# Fitting a minibinder to a PepSY domain-containing protein

The surface this binder covers is a patchwork of loops, helical segments and a little strand on a PepSY domain-containing protein. It offers exposed backbone for hydrogen bonds, proline and tryptophan rings for nonpolar contact, and several charged side chains.

Target sequence: MKRRSIVIATACLPVAAPFAWAHHGWSSFDQDRPLYLEGKVVRARWQNPHAELVIEVSPGLKVPADLATRQPPAQSAPVDGPGLLAKASAPRRADRQWTLELAPLTRLEAWKIAEIKPGANISAVGFTFKEEKGEPVMRVEYLFADGKVYGLRSSPA

Starting minibinder, 65 residues: QVAREDLDEFLLDMREYVEYLRRRGQRRAARLTDASLRRRARQMAAAFGGDFRAMMRAFEREMSQ

The two are predicted to dock like this:
Amino acid sequence: MKRRSIVIATACLPVAAPFAWAHHGWSSFDQDRPLYLEGKVVRARWQNPHAELVIEVSPGLKVPADLATRQPPAQSAPVDGPGLLAKASAPRRADRQWTLELAPLTRLEAWKIAEIKPGANISAVGFTFKEEKGEPVMRVEYLFADGKVYGLRSSPA
Amino acid sequence: QVAREDLDEFLLDMREYVEYLRRRGQRRAARLTDASLRRRARQMAAAFGGDFRAMMRAFEREMSQ
């Protein structure tokens, strides 16, 4: 079978790394700058130590006008959910794909989150690495899916 | 050396997994204490250099024996 010789700038885009849990804990994330992302899931890994999604970010991403007024669920950890939703901004970087780090399967089960498959449209508020450097990874605090909202830092209250 | 908030993150994950096992009647999980989990978390952080993915996999394997 003959390989096509077309090598375009798109073909030179970095190949998305395989799913990998970042080797960093909370101390690596900028919890003072919550980010908002929305898009269509293009890949999903529903496995421990945590589920991960890769989304294609919606073109022209903007923070929804109603985000600040949404009511995040209570979590067992003390989280100022309303404050985070009010503060969230779009990323300063323009990556077309982001990896969303969700939670261990046990925690997802506690929230009753159905497995999210490629093709789903979701949004999230969470954190990335300090100064938005490194891989485009968001640790998700709040996941918005299928008309519901879930908190992922800890179990339901 | 692992940052305190990173260790607390791992400890939370351990507690949730133990509670999941307790709900399913696992006797080993029922005997664990918070002090023993905190001690185990510190030991694992030292052994794995803060590689939380490896730490959690090892803990799950440990609890399944």

At the start, the binder's helix 1 lays E5, D6 and E9 along the target's G25–S27 stretch, while its D13 and E16 pair with target R107. Helix 4 reaches target G25, N48 and P49.

All structures and binding outcomes here are computed from models, not measured. Each mutant is compared with the parent, meaning the best design so far.

## Around the target's prolines

What does M56→Q do in the binder's helix 4?

Prediction: The mutant ranks lower, so the parent stays. M56 only grazes target P49, and with glutamine the binder cannot be placed reliably. So faint a contact does little to explain the drop.

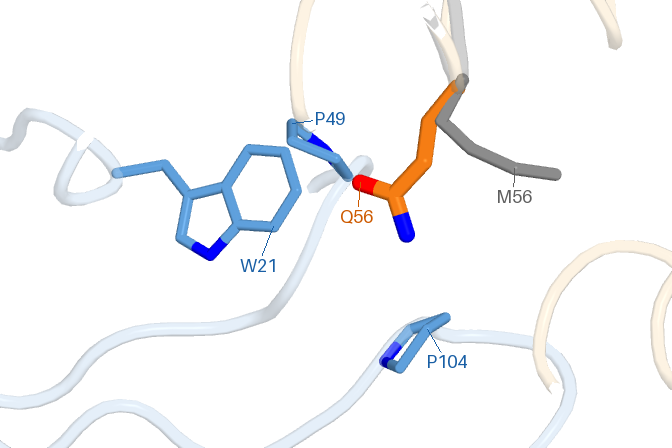
Binder M56→Q is laid onto the parent's pose, with the old side chain in gray, the new one in orange and target W21, P49 and P104 in blue. Each close-up shows one of several predicted models, with close polar atoms joined by dashes; some don't hold up in repeat predictions, and the text doesn't count them.

How does E60→M fare, a turn along the same helix?

Prediction: It comes out ahead and becomes the parent. E60 hydrogen-bonds to target N48, whereas methionine rests against both N48 and P49, plausibly because a flexible, nonpolar chain suits the proline ring.

The pose also shifts, so the benefit may not be purely local. Binder D13 trades its salt bridge with target R107 for a hydrogen bond to H50. Binder E16 gives up a hydrogen bond to target S155 and meets P104, binder E9 reaches target G25, and binder Y20 leaves target T106.

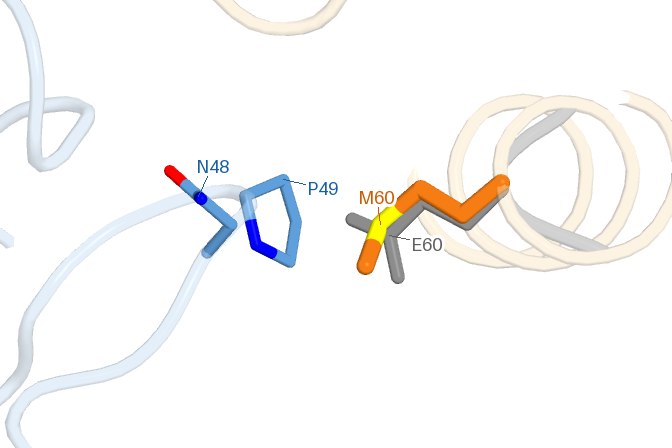
Binder E60→M is shown by target N48 and P49, with the old binder laid onto the new pose.

What about D13→F, in the binder's helix 1?

Prediction: Computed affinity rises, and the mutation is carried forward with M60. Aspartate's hydrogen bond to target H50 gives way to a phenyl ring lying against P49 and P104. Aromatic rings often pair well with prolines, which suggests that this patch prefers a nonpolar face to a charge. Elsewhere, binder E16 moves from target P104 to T106, and binder R53 gains contact with target H23.

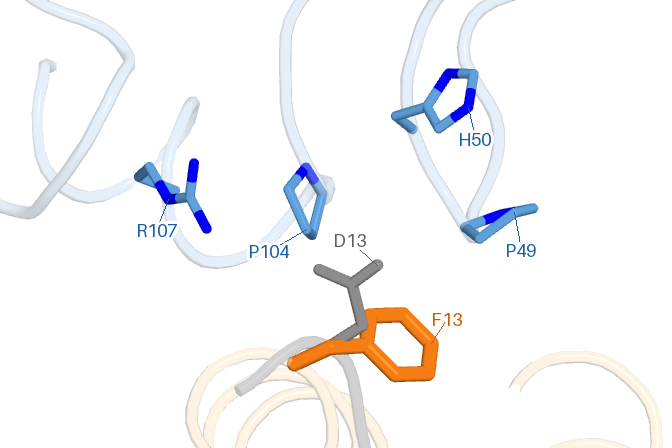
Binder D13→F appears among target P49, H50, P104 and R107.

Does D51→W, in the binder loop just before helix 4, make a difference?

Prediction: This mutant ranks far lower and is dropped. D51 has no consistent contact with the target, and the tryptophan version yields no trustworthy pose, so contacts cannot explain the result. Aspartates often stabilize the start of a helix, and the damage may lie in the binder's own shape.

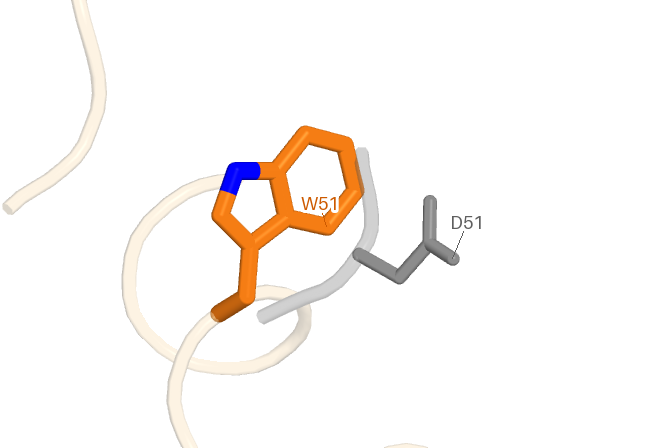
Binder D51→W is laid onto the parent's pose, with no target residue near enough to draw.

What follows from R53→Y in the binder's helix 4?

Prediction: The ranking is about level, and R53 stays. Arginine leans on target A20 and H23, while tyrosine touches H23, P49 and H50. Binder F52 loses its own contact with target H23, so the gains and losses may cancel.

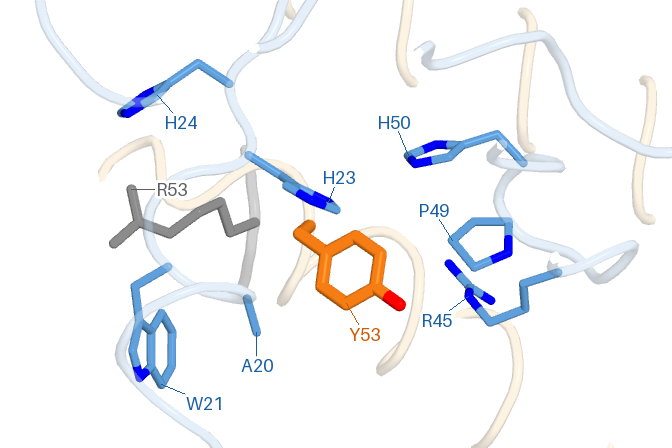
Binder R53→Y is shown with target A20, W21, H23, H24, R45, P49 and H50.

What happens when F13→Y adds a hydroxyl to the binder's ring?

Prediction: The mutation is expected to impair binding, and F13 is kept. Tyrosine still meets target P49 and P104 and adds H50. Binder E16 slides from target T106 to P104, binder R53 gains target W21, and binder F52 loses target G25. Perhaps the hydroxyl is awkward to accommodate, since it takes up room and shows no hydrogen bond to the target in return.

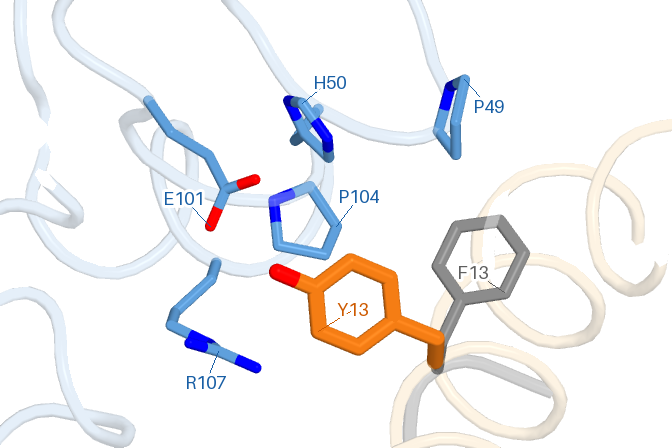
Binder F13→Y appears with target P49, H50, E101, P104 and R107, the old binder laid onto the new pose.

## The acidic face of helix 1

How does the binder respond to E16→Q, which keeps the shape and removes the charge?

Prediction: Modelled affinity falls sharply, so the parent stands. E16 lies against target T106 and R107, with a backbone hydrogen bond to the first and a salt bridge to the second. Glutamine preserves this arrangement, except that the salt bridge becomes a neutral side chain's hydrogen bond. With so little else changed, the negative charge is probably what matters.

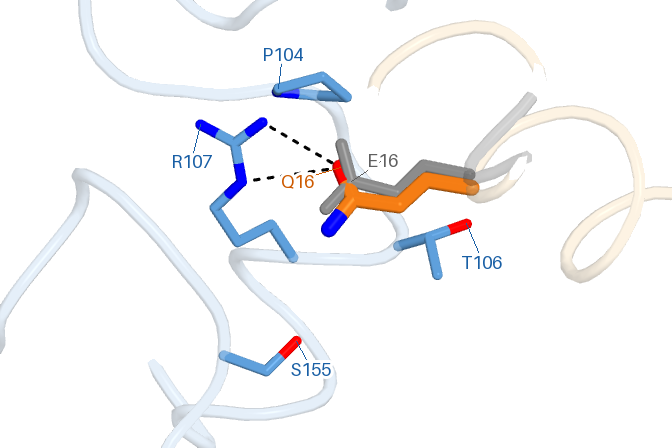
Binder E16→Q is drawn beside target P104, T106, R107 and S155.

And E5→H, near the beginning of the same binder helix?

Prediction: It comes out far behind and is discarded. E5 nestles against target W26 and S27 and hydrogen-bonds to the S27 backbone. The histidine mutant has no dependable pose to inspect, but a mostly neutral ring may be unable to match glutamate's reach and strength as a hydrogen-bond acceptor.

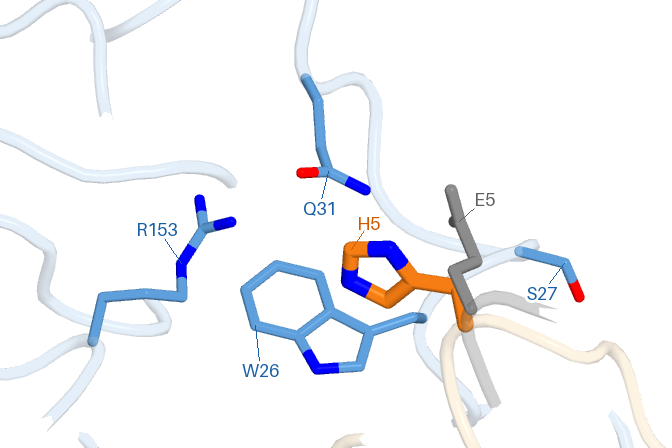
Binder E5→H is shown near target W26, S27, Q31 and R153.

What if the binder carries E16→T?

Prediction: The mutant ranks much lower, and E16 remains. Glutamate's contacts with target T106 and R107 have no counterpart to compare, because the new binding mode is uncertain. Threonine is short and, like glutamine, uncharged, which fits the idea that this position needs an acid that can reach the arginine.

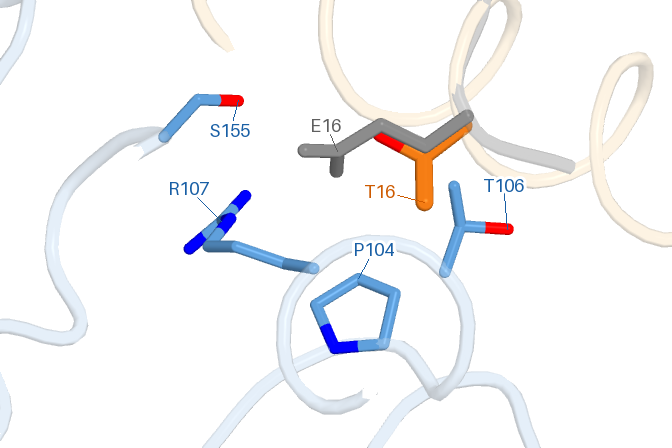
Binder E16→T is laid onto the parent's pose beside target P104, T106, R107 and S155.

Where does L12→D, another acid on the binder's helix 1, land?

Prediction: It lands behind the parent, which keeps its leucine. L12 lightly brushes target R107 and R153, yet aspartate forms no lasting contact with either. A nearby arginine does not guarantee a salt bridge. Aspartate may be too short here, and it is also less favorable in a helix than leucine.

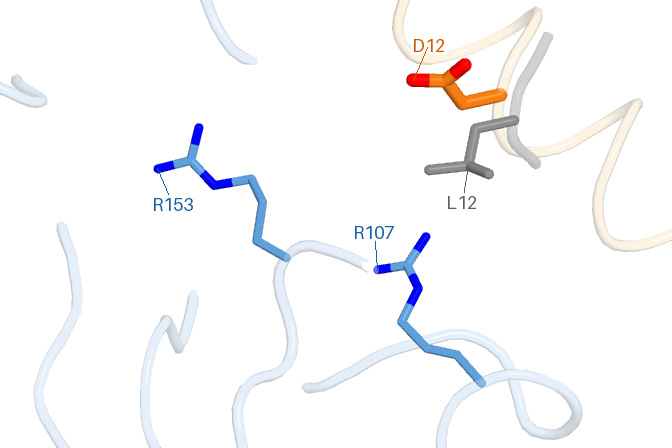
Binder L12→D appears with target R107 and R153.

## The middle and far end of helix 1

Does E19→M in the binder shift the ranking?

Prediction: It stays about the same, and the mutation is not adopted. Glutamate and methionine both sit against target T106. That contact seems to depend little on charge, unlike the one at binder position 16.

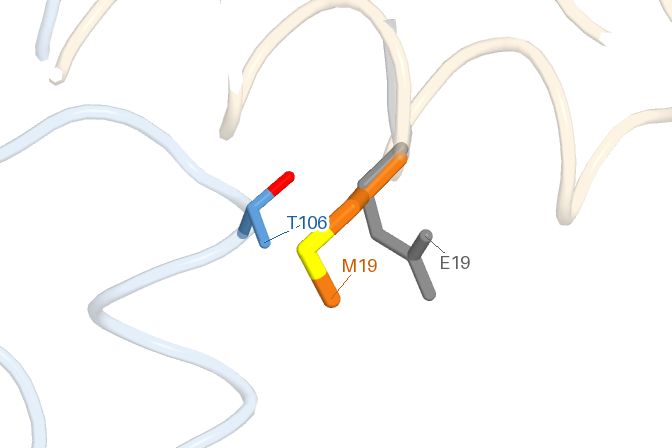
Binder E19→M is drawn next to target T106.

What comes of Y17→S, which swaps a binder ring for a small polar group?

Prediction: Expected affinity falls, so Y17 is retained. Tyrosine reaches target N48, while serine holds no regular contact. Binder E16 and E19 also lose their hold on target T106, including E16's backbone hydrogen bond. Binder Y20 picks up that threonine and E16 bonds to target S155, apparently without making up the difference. The ring may help seat the whole helix.

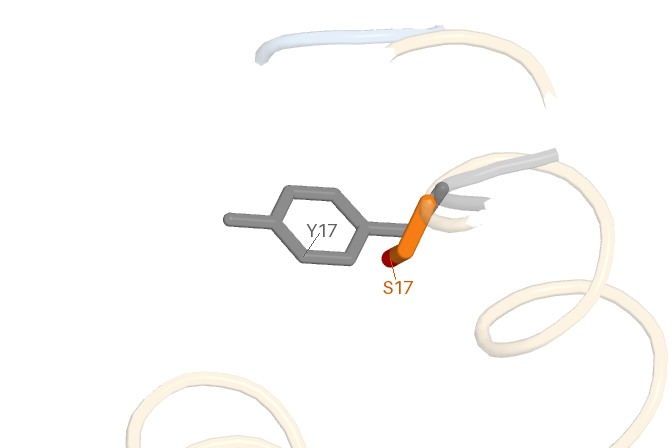
Binder Y17→S is shown with the old binder laid onto the new pose and no target residue within drawing range.

How does a positive charge fare in the binder with F13→K?

Prediction: The mutant ranks lower and is set aside. The ring's contacts with target P49 and P104 are replaced by a salt bridge to E101, which also brings the lysine near the target's positive R139. Binder E16 gains target P104, but binder E5 and F52 lose packing against target S27 and H23, respectively. Repulsion and lost nonpolar contact probably outweigh the new charge pair.

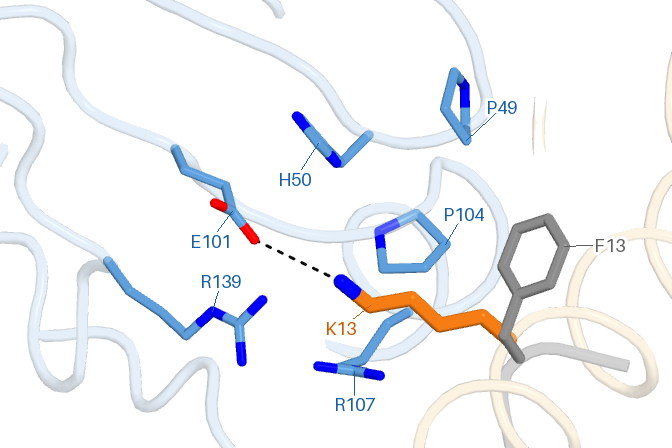
Binder F13→K sits among target P49, H50, E101, P104, R107 and R139.

What is the effect of R23→T, toward the end of the binder's helix 1?

Prediction: Computed binding is essentially unchanged, and the parent carries on. R23 forms a salt bridge with target E109, whereas threonine finds no stable partner. Binder F52 and R53 also lose touch with target H23. The bridge appears dispensable, possibly because neighboring binder R24 can pair with the same glutamate.

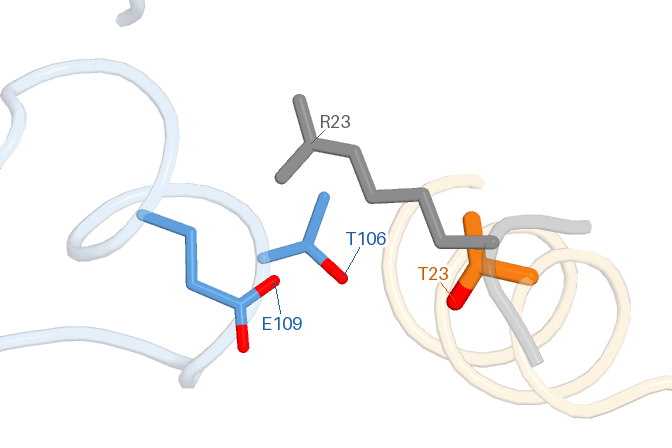
Binder R23→T is shown beside target T106 and E109.

## Helix 4 and the binder's N-terminus

What does M56→Q do in a parent that now carries F13 and M60?

Prediction: Here it is expected to improve binding, and the mutant becomes the parent. Methionine and glutamine both rest on target P49, so the contacts do not reveal why. The same mutation ranks lower in the starting design, which suggests that its value depends on the surroundings created by F13, M60 or both.

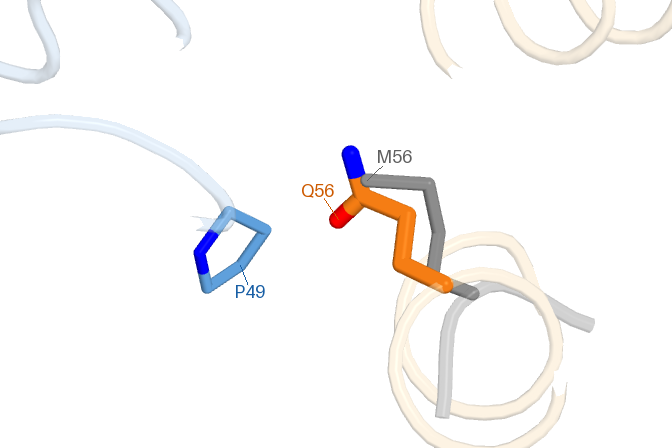
Binder M56→Q is drawn against target P49.

What about A3→P, in the binder's opening loop?

Prediction: The two designs rank about equally, and A3 stays. Alanine skims target S27, and proline makes fuller contact with it. A little extra packing at this spot seems to count for little.

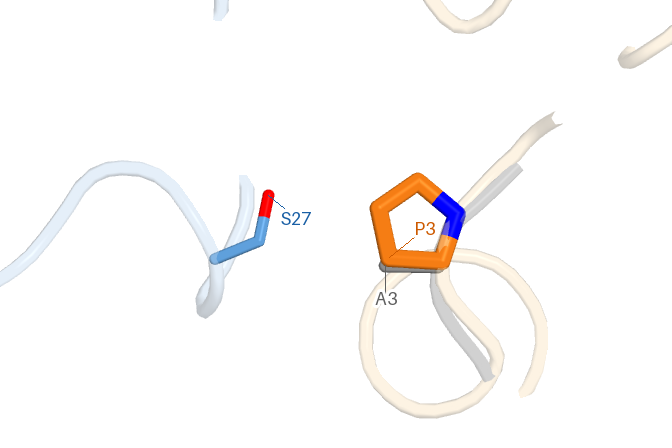
Binder A3→P appears next to target S27.

## The whole interface

The best design combines D13→F, M56→Q and E60→M. It comes out far ahead of the starting binder in the prediction, and its interface is modelled with confidence.

Final sequence: QVAREDLDEFLLFMREYVEYLRRRGQRRAARLTDASLRRRARQMAAAFGGDFRAMQRAFMREMSQ

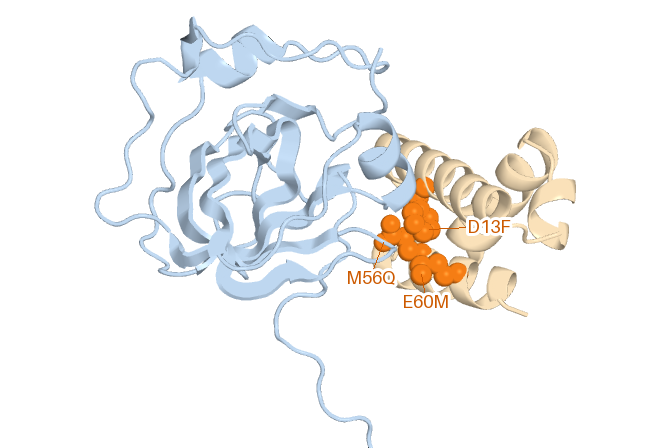
The final complex shows the target in pale blue and the binder in pale orange, with side chains that differ from the start as orange spheres.

The predictions favor a binder with well-placed acids on either side of a nonpolar center. Binder position 16 does best with glutamate, paired with target R107, and position 5 with glutamate against target W26 and S27. Binder D6 and E9 add hydrogen bonds to that stretch, and E9 bridges to target R139, though neither is tested by mutation.

In the center, the favored binder residues are phenylalanine at 13, against target P49 and P104, methionine at 60, against target N48 and P49, and tyrosine at 17, also on N48. Glutamine at 56 ranks higher with F13 and M60 in place. Binder positions 3, 19, 23 and 53 each tolerate the one replacement tried.

The predictions argue against removing the acid at binder position 5 or 16, putting a charge or hydroxyl at 13, and shrinking 17 to serine. They also disfavor aspartate at 12 and tryptophan at 51, even though the original residues there make little or no contact with the target.